# Changing a nanobody's side chains against the MPN domain of YicR

A phenylalanine stood on one helix of the target, next to a methionine and among arginines and lysines. This site belonged to the MPN domain of YicR, a UPF0758 protein from Escherichia coli O9:H4, and the binder was a nanobody. Every structure and binding outcome described here came from computation, not from experiment.

Target sequence: PLLSPEMTREFLQSQLTGEEREIFMVIFLDSQHRVITHSRLFSGTLNHVEVHPREIIREAIKINASALILAHNHPSGCAEPSKADKLITERIIKSCQFMDLRVLDHIVIGRGEYVSFAERGWI

Starting nanobody: QLQLVESGGGLVQAGGSMRLSCAASGFTDDILVGWHRQAPGKQRELVAKILQDLTQYDDSVKGRFTISRDNTKNTVYLQMNSLKVEDTAVYYCAAIDLASPYFPDYWGQGTQVTVSS

Predicted structure:
């Protein structure tokens, strides 16, 4: 089914609010922006695990995705993206542009707040 | 620095076949390779891509073009069959290193493919 921006945000908040550790999540979409699936990846502060763009791209190719929505939470509750968040987003976007795979947004979930890269004009 | 050298382009009649080669100084499992093309007056477009054993194609070439790679020769190929006049373009081999923290991309110089009627 098609997702509105509000429905997407509400889904992500339900999935990521209150999580003890940082979780990186990708929603995979088809050419009509219908959700194919979503996938949860880990990125923990004490056990920092780099998000692996290759694995996102492998999955997108396998399922014939045309677009992605990226998301993660900040356990601190503050939704403002870090420098690392911005850098990984740029890396993923570059890989995706090379493949005609569109990153529609990156949404950071805090406690009662969120930041959308698209709303900020960063995407 | 990854260097890419295309070869195999030229003139071919419609309905014919041609194979392009992209030789590299080295391909690892984390290097995504694509063939792009740019026809006169048009924007550059990706026609085929390969990461490890995964391949994907633009709809305009699906069923006619096959991308493959030979790691022992550090070469990626584009086999083009049933060529049409609209396939006329400069074809570029390009690669992006997904393992590098800066995601450097590398482009070849391009090779002309001309399909005549």

Residues are numbered sequentially along each chain, not by an antibody scheme. Each mutant was made from the running best, initially the starting nanobody, and compared with it.

## L32→Y

The binder's L32, in CDR1, rested against target F98 and M99. Predicted engagement of the target waned with L32→Y. No reliable binding geometry emerged, so crowding by the larger ring was only a possible explanation. Leucine stayed.

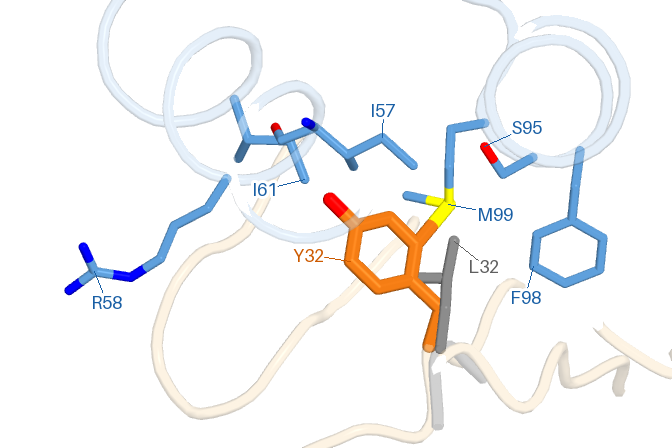
L32→Y is shown with the old side chain in gray, the new in orange, and target residues including F98 and M99 in blue. The close-ups each come from a single predicted structure, whose polar contacts are dashed; the description keeps to bonds found in a majority of the models.

## L54→Y

In CDR2, L54 touched target R58 and I61. With L54→Y present, the binder's hold was expected to stay about the same. Tyrosine reached target I61 and K62, while binder D105 lost its salt bridge to target K94. The position seemed to have room for a ring, but the change was not kept.

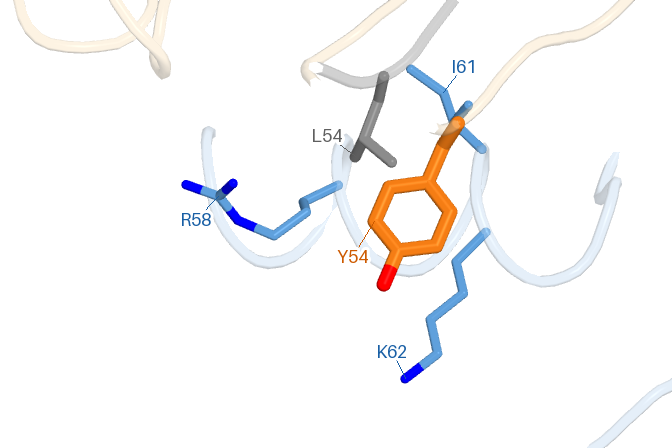
L54→Y is shown beside target R58, I61 and K62.

## G34→R and L54→I

CDR1's G34 only grazed target F98, while binder L54 lay against target R58 and I61. Taken together, the changes appeared binding-neutral in the model, and neither was retained. Isoleucine kept leucine's partners, and arginine found no steady one. The binder shifted, its K49 gaining a salt bridge to target D100 and its Q56 losing a hydrogen bond to target N64. Such exchanges may have cancelled out.

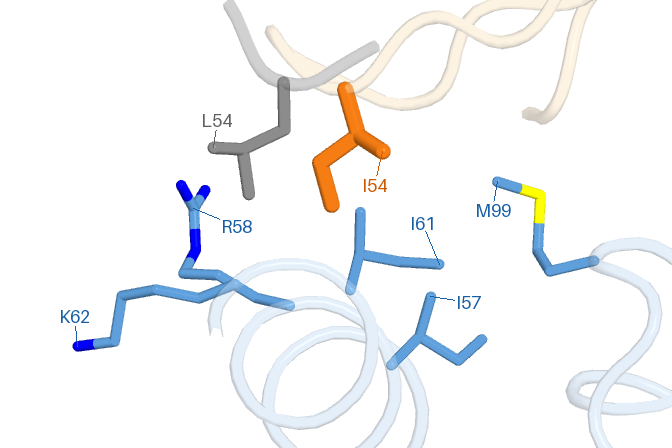
L54→I is shown with target residues including R58 and I61.

## K49→L

K49, in CDR2, leaned on target M99 and hydrogen-bonded to its backbone. Compared with the running best, K49→L was predicted to enhance affinity. Leucine gave up the hydrogen bond but covered both target F98 and M99. Binder L51 also reached target I57, while binder L32 left M99. A nonpolar side chain probably suited this patch better than a charge that is costly to strip of water. This mutant became the running best.

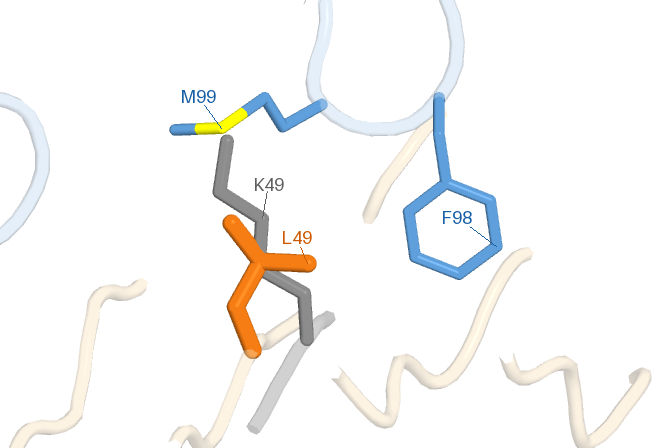
K49→L is shown against target F98 and M99.

## V33→A and F103→W

V33 in CDR1 scarcely met target F98. F103 in CDR3 contacted target P53, R91 and S95 and made a backbone hydrogen bond to K94. Modelled engagement by the double mutant waned, and it was set aside. Tryptophan added target I57 but lacked the hydrogen bond, and binder L51 and I96 lost target I57 and K94, respectively. The larger ring may have displaced its neighbors, although alanine could also have altered the fold.

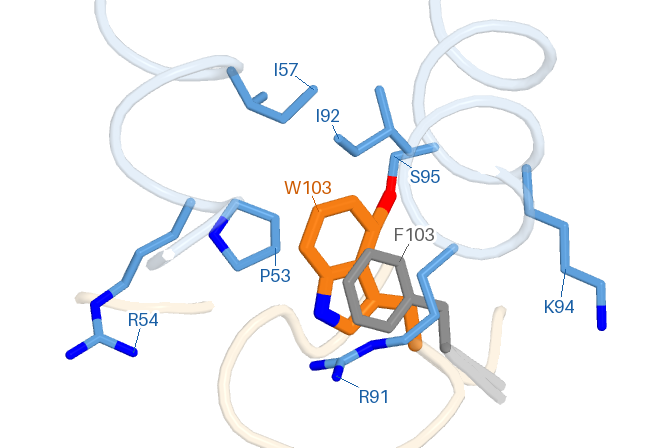
F103→W is shown among target residues including P53, I57, R91 and S95.

## G34→L

Lacking a side chain, binder G34 made only marginal contact with target F98. With G34→L in place, the predicted hold remained much as before. Leucine met target F98 and M99, and binder D105 also reached F98, but binder L32 and A94 lost that ring. New packing apparently just replaced old, and glycine stayed.

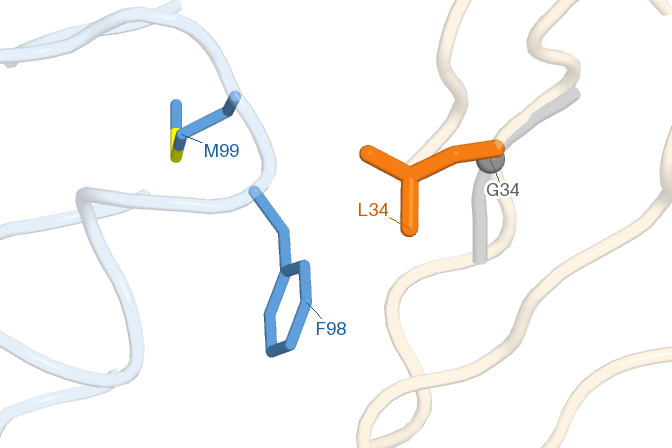
G34→L is shown beside target F98 and M99.

## D30→Y and I96→W

CDR1's D30 lay against target R54 and formed a salt bridge with it, while CDR3's I96 touched target K94, S95 and F98. As a pair, the changes appeared to strongly disfavor binding in the prediction and were dropped. The mutant could not be placed with confidence. Removing the charge, adding bulk, or both may have been responsible.

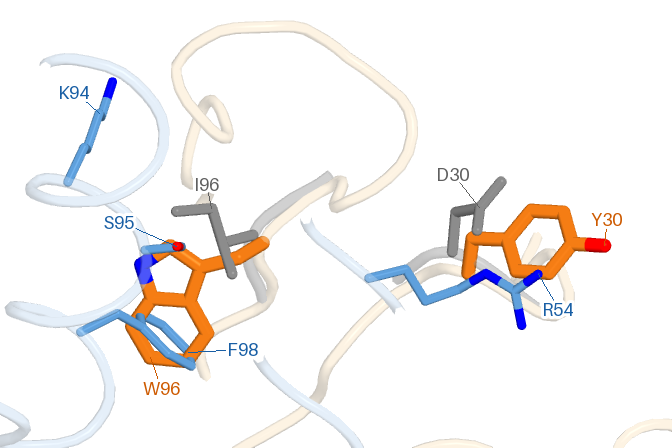
I96→W and D30→Y are laid onto the earlier design's pose, with target R54, K94, S95 and F98.

## L32→W

Binder L32 now touched only target F98. Relative to the running best, L32→W was predicted to reduce affinity sharply. As with tyrosine, no dependable complex emerged, suggesting that the space could not take a large aromatic ring. Leucine again stayed.

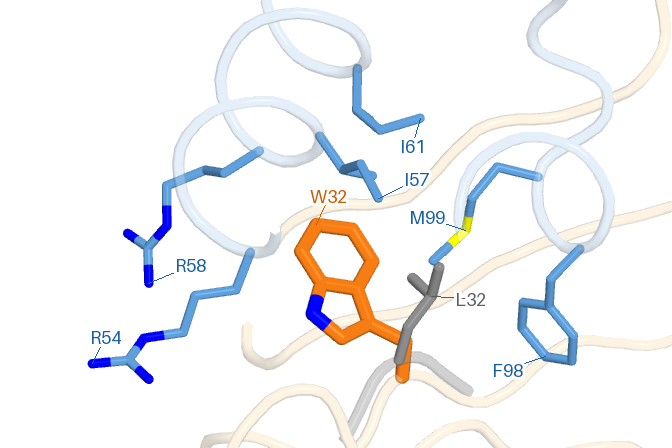
L32→W is shown with target residues including I57, I61, F98 and M99.

## Y102→R

Y102, in CDR3, brushed target R91 and K94. Computed engagement by the Y102→R mutant persisted essentially unchanged. Arginine only skimmed target K94, and binder L51 lost target I57. Neither side chain at 102 seemed to contribute much, and tyrosine was retained.

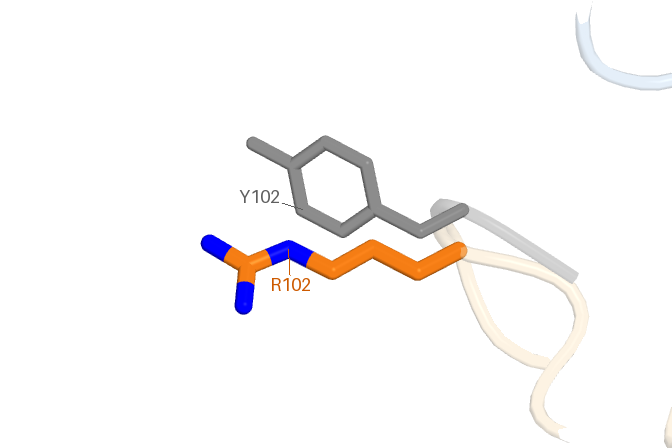
Y102→R is shown with no target residue near enough to be drawn.

## L54→V and F103→E

Binder L54 now lay against target R58 and K62. Binder F103 still touched target P53, R91 and S95, with its backbone bonded to K94. With both changes present, the hold was predicted to tighten greatly, making this mutant the running best.

Valine added target I61 to leucine's contacts, whereas glutamate hardly reached target K94. Elsewhere in CDR3, L98 met target S95, P101 met target R91, and Y102 hydrogen-bonded to target E90. A closer fit at 54 or a resettled loop could explain the gain, but neither change was tested alone.

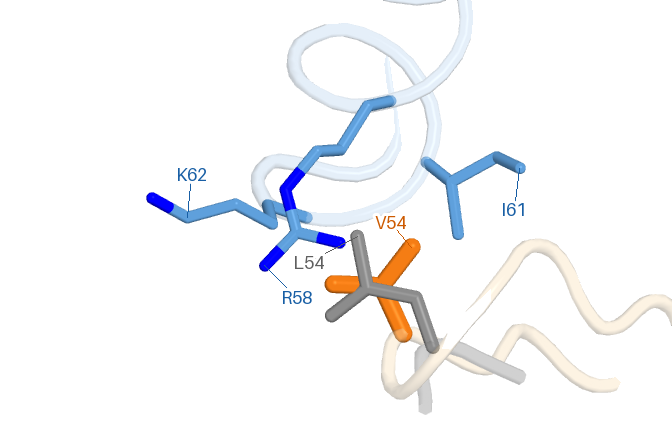
L54→V is shown against target R58, I61 and K62.

## L32→D and A95→V

Binder L32 rested on target F98, which CDR3's A95 only grazed. In combination, the changes appeared to heavily disfavor modelled binding and were discarded. No trustworthy pose was obtained. Placing a carboxylate beside the ring was plausibly costly, though valine's share remained unknown.

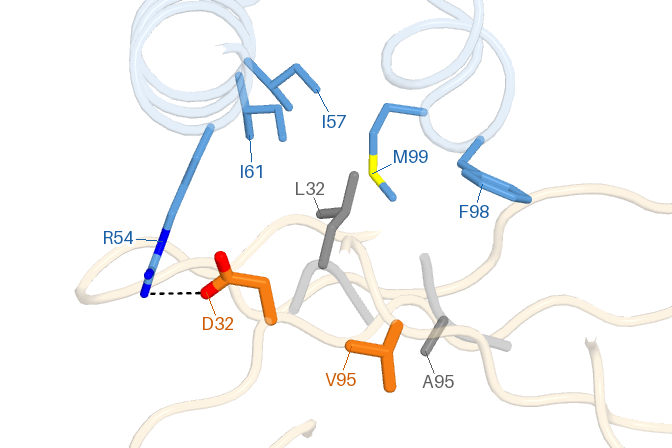
L32→D and A95→V are shown with target residues including F98 and M99.

## L49→K

Binder L49 covered target F98 and M99. Set against the running best, L49→K was predicted to reduce affinity markedly. Lysine recovered its hydrogen bond to the target M99 backbone but left F98, and binder L51 and Y102 lost target I61 and E90, respectively. This supported the inference that nonpolar packing here outweighed the hydrogen bond. Leucine stayed.

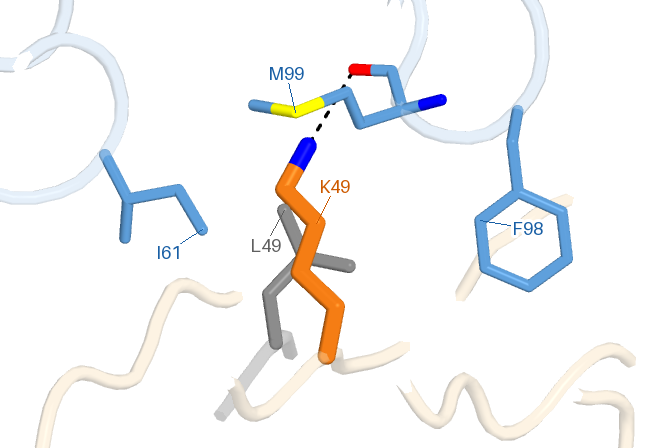
L49→K is shown beside target I61, F98 and M99.

## E103→V

Binder E103 had only a glancing contact with target K94. Predicted engagement intensified with E103→V, and this mutant became the running best. Valine settled against target R91, K94 and S95, and binder I96 regained S95, although binder Y102 lost its bond to target E90. A compact nonpolar group probably fitted the hydrocarbon stems of the basic residues better than glutamate did.

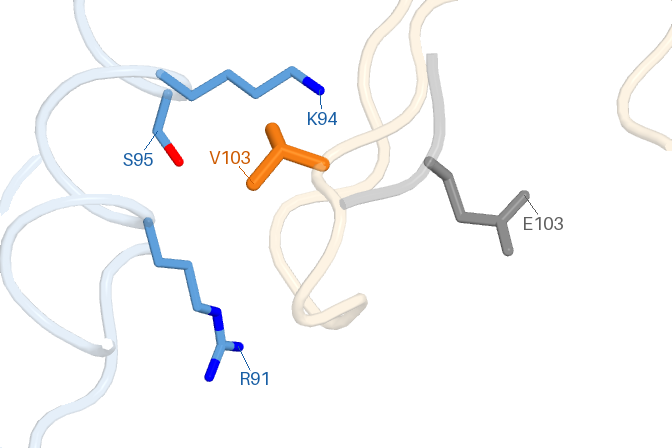
E103→V is shown with target R91, K94 and S95, the old binder laid onto the new pose.

## Q52→D

Q52, in CDR2, hydrogen-bonded to target R58. Given Q52→D, the binder was expected to hold about as firmly as before. Aspartate formed salt bridges with target R54 and R58, but binder L51 lost target R54 and I61. Lost packing and the cost of desolvating a charge may have offset the bridges. Glutamine was kept.

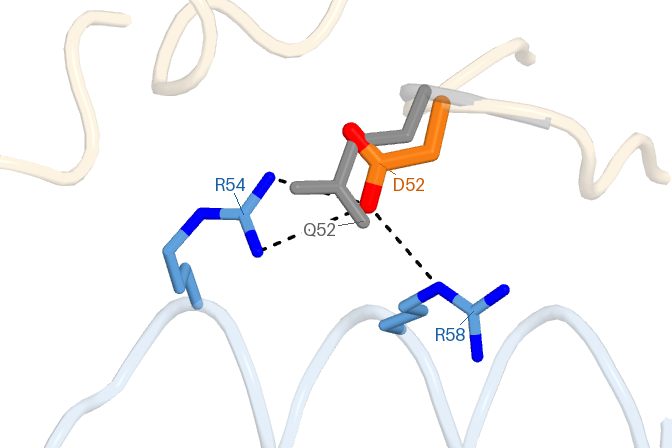
Q52→D is shown with target R54 and R58.

## V54→D and P101→D

Binder V54 spanned target R58, I61 and K62, while CDR3's P101 scarcely reached target R91. Taken jointly, the changes appeared to disfavor binding in the model and were not carried forward. Binder D101 formed a salt bridge with target R91, but binder D54 kept only target K62, and binder D53 lost its bridge to target R58. Uncovering target I61 or removing a loop-stiffening proline may have cost more than the new bridge supplied.

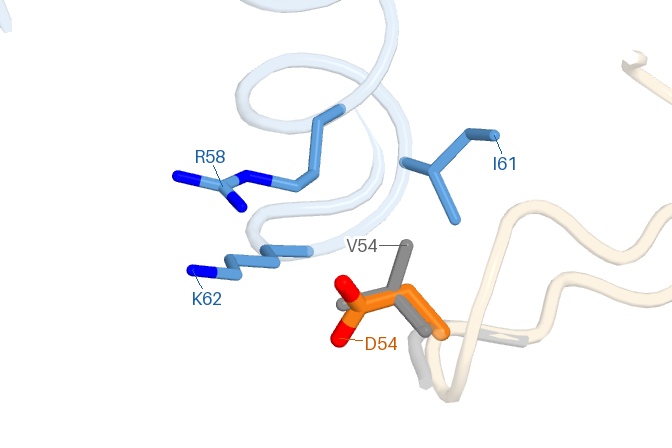
V54→D is shown beside target R58, I61 and K62.

## D30→E

Binder D30 formed a salt bridge with target R54. Compared with the running best, D30→E was predicted to preserve affinity. Glutamate kept the bridge and added packing against the same arginine, suggesting that either length of acid served. Aspartate stayed.

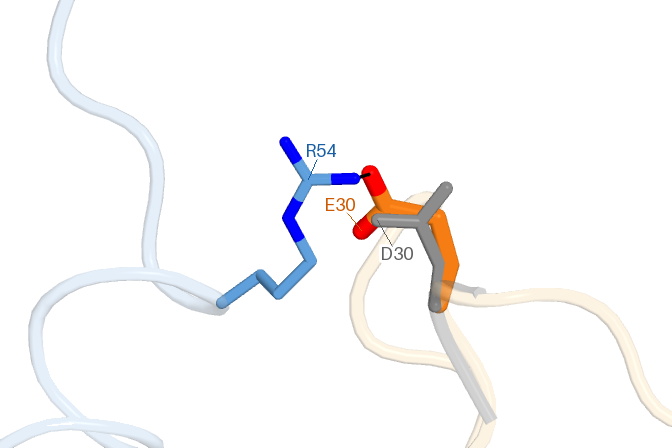
D30→E is shown with target R54.

## K49→L, L54→V and F103→V together

The overall best carried these three changes. Its predicted binding ranked far above that of the starting nanobody, and its interface was modelled with confidence.

Final sequence: QLQLVESGGGLVQAGGSMRLSCAASGFTDDILVGWHRQAPGKQRELVALILQDVTQYDDSVKGRFTISRDNTKNTVYLQMNSLKVEDTAVYYCAAIDLASPYVPDYWGQGTQVTVSS

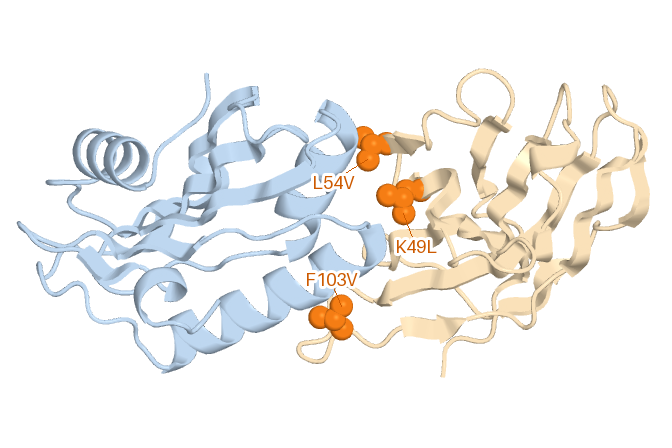
The whole final complex is shown with the target in pale blue, the binder in pale orange, and side chains differing from the start as orange spheres.

## What the target wanted from a binder

The predictions favored medium-sized aliphatic side chains around target F98 and M99, supplied by binder L32, L46, L49 and I96. The clearest evidence was at 49, where leucine outranked lysine in two backgrounds. Binder L51, V54 and L98 covered the target helix bearing I57 and I61, though valine's own contribution at 54 was never isolated. At binder 103, compact nonpolar valine was preferred to glutamate despite the basic residues nearby.

Polar contacts completed the modelled interface: an acid at binder 30 for target R54, binder Q52 and D53 for target R58, and CDR3 backbone hydrogen bonds to target R91 and K94. Mutants with new salt bridges showed no net predicted gain.

The predictions argued against large aromatics at binder 32 and lysine at 49. Aspartate at 32, 54 or 101, tyrosine at 30, and tryptophan at 96 or 103 also warranted caution, although each was tested only alongside another change.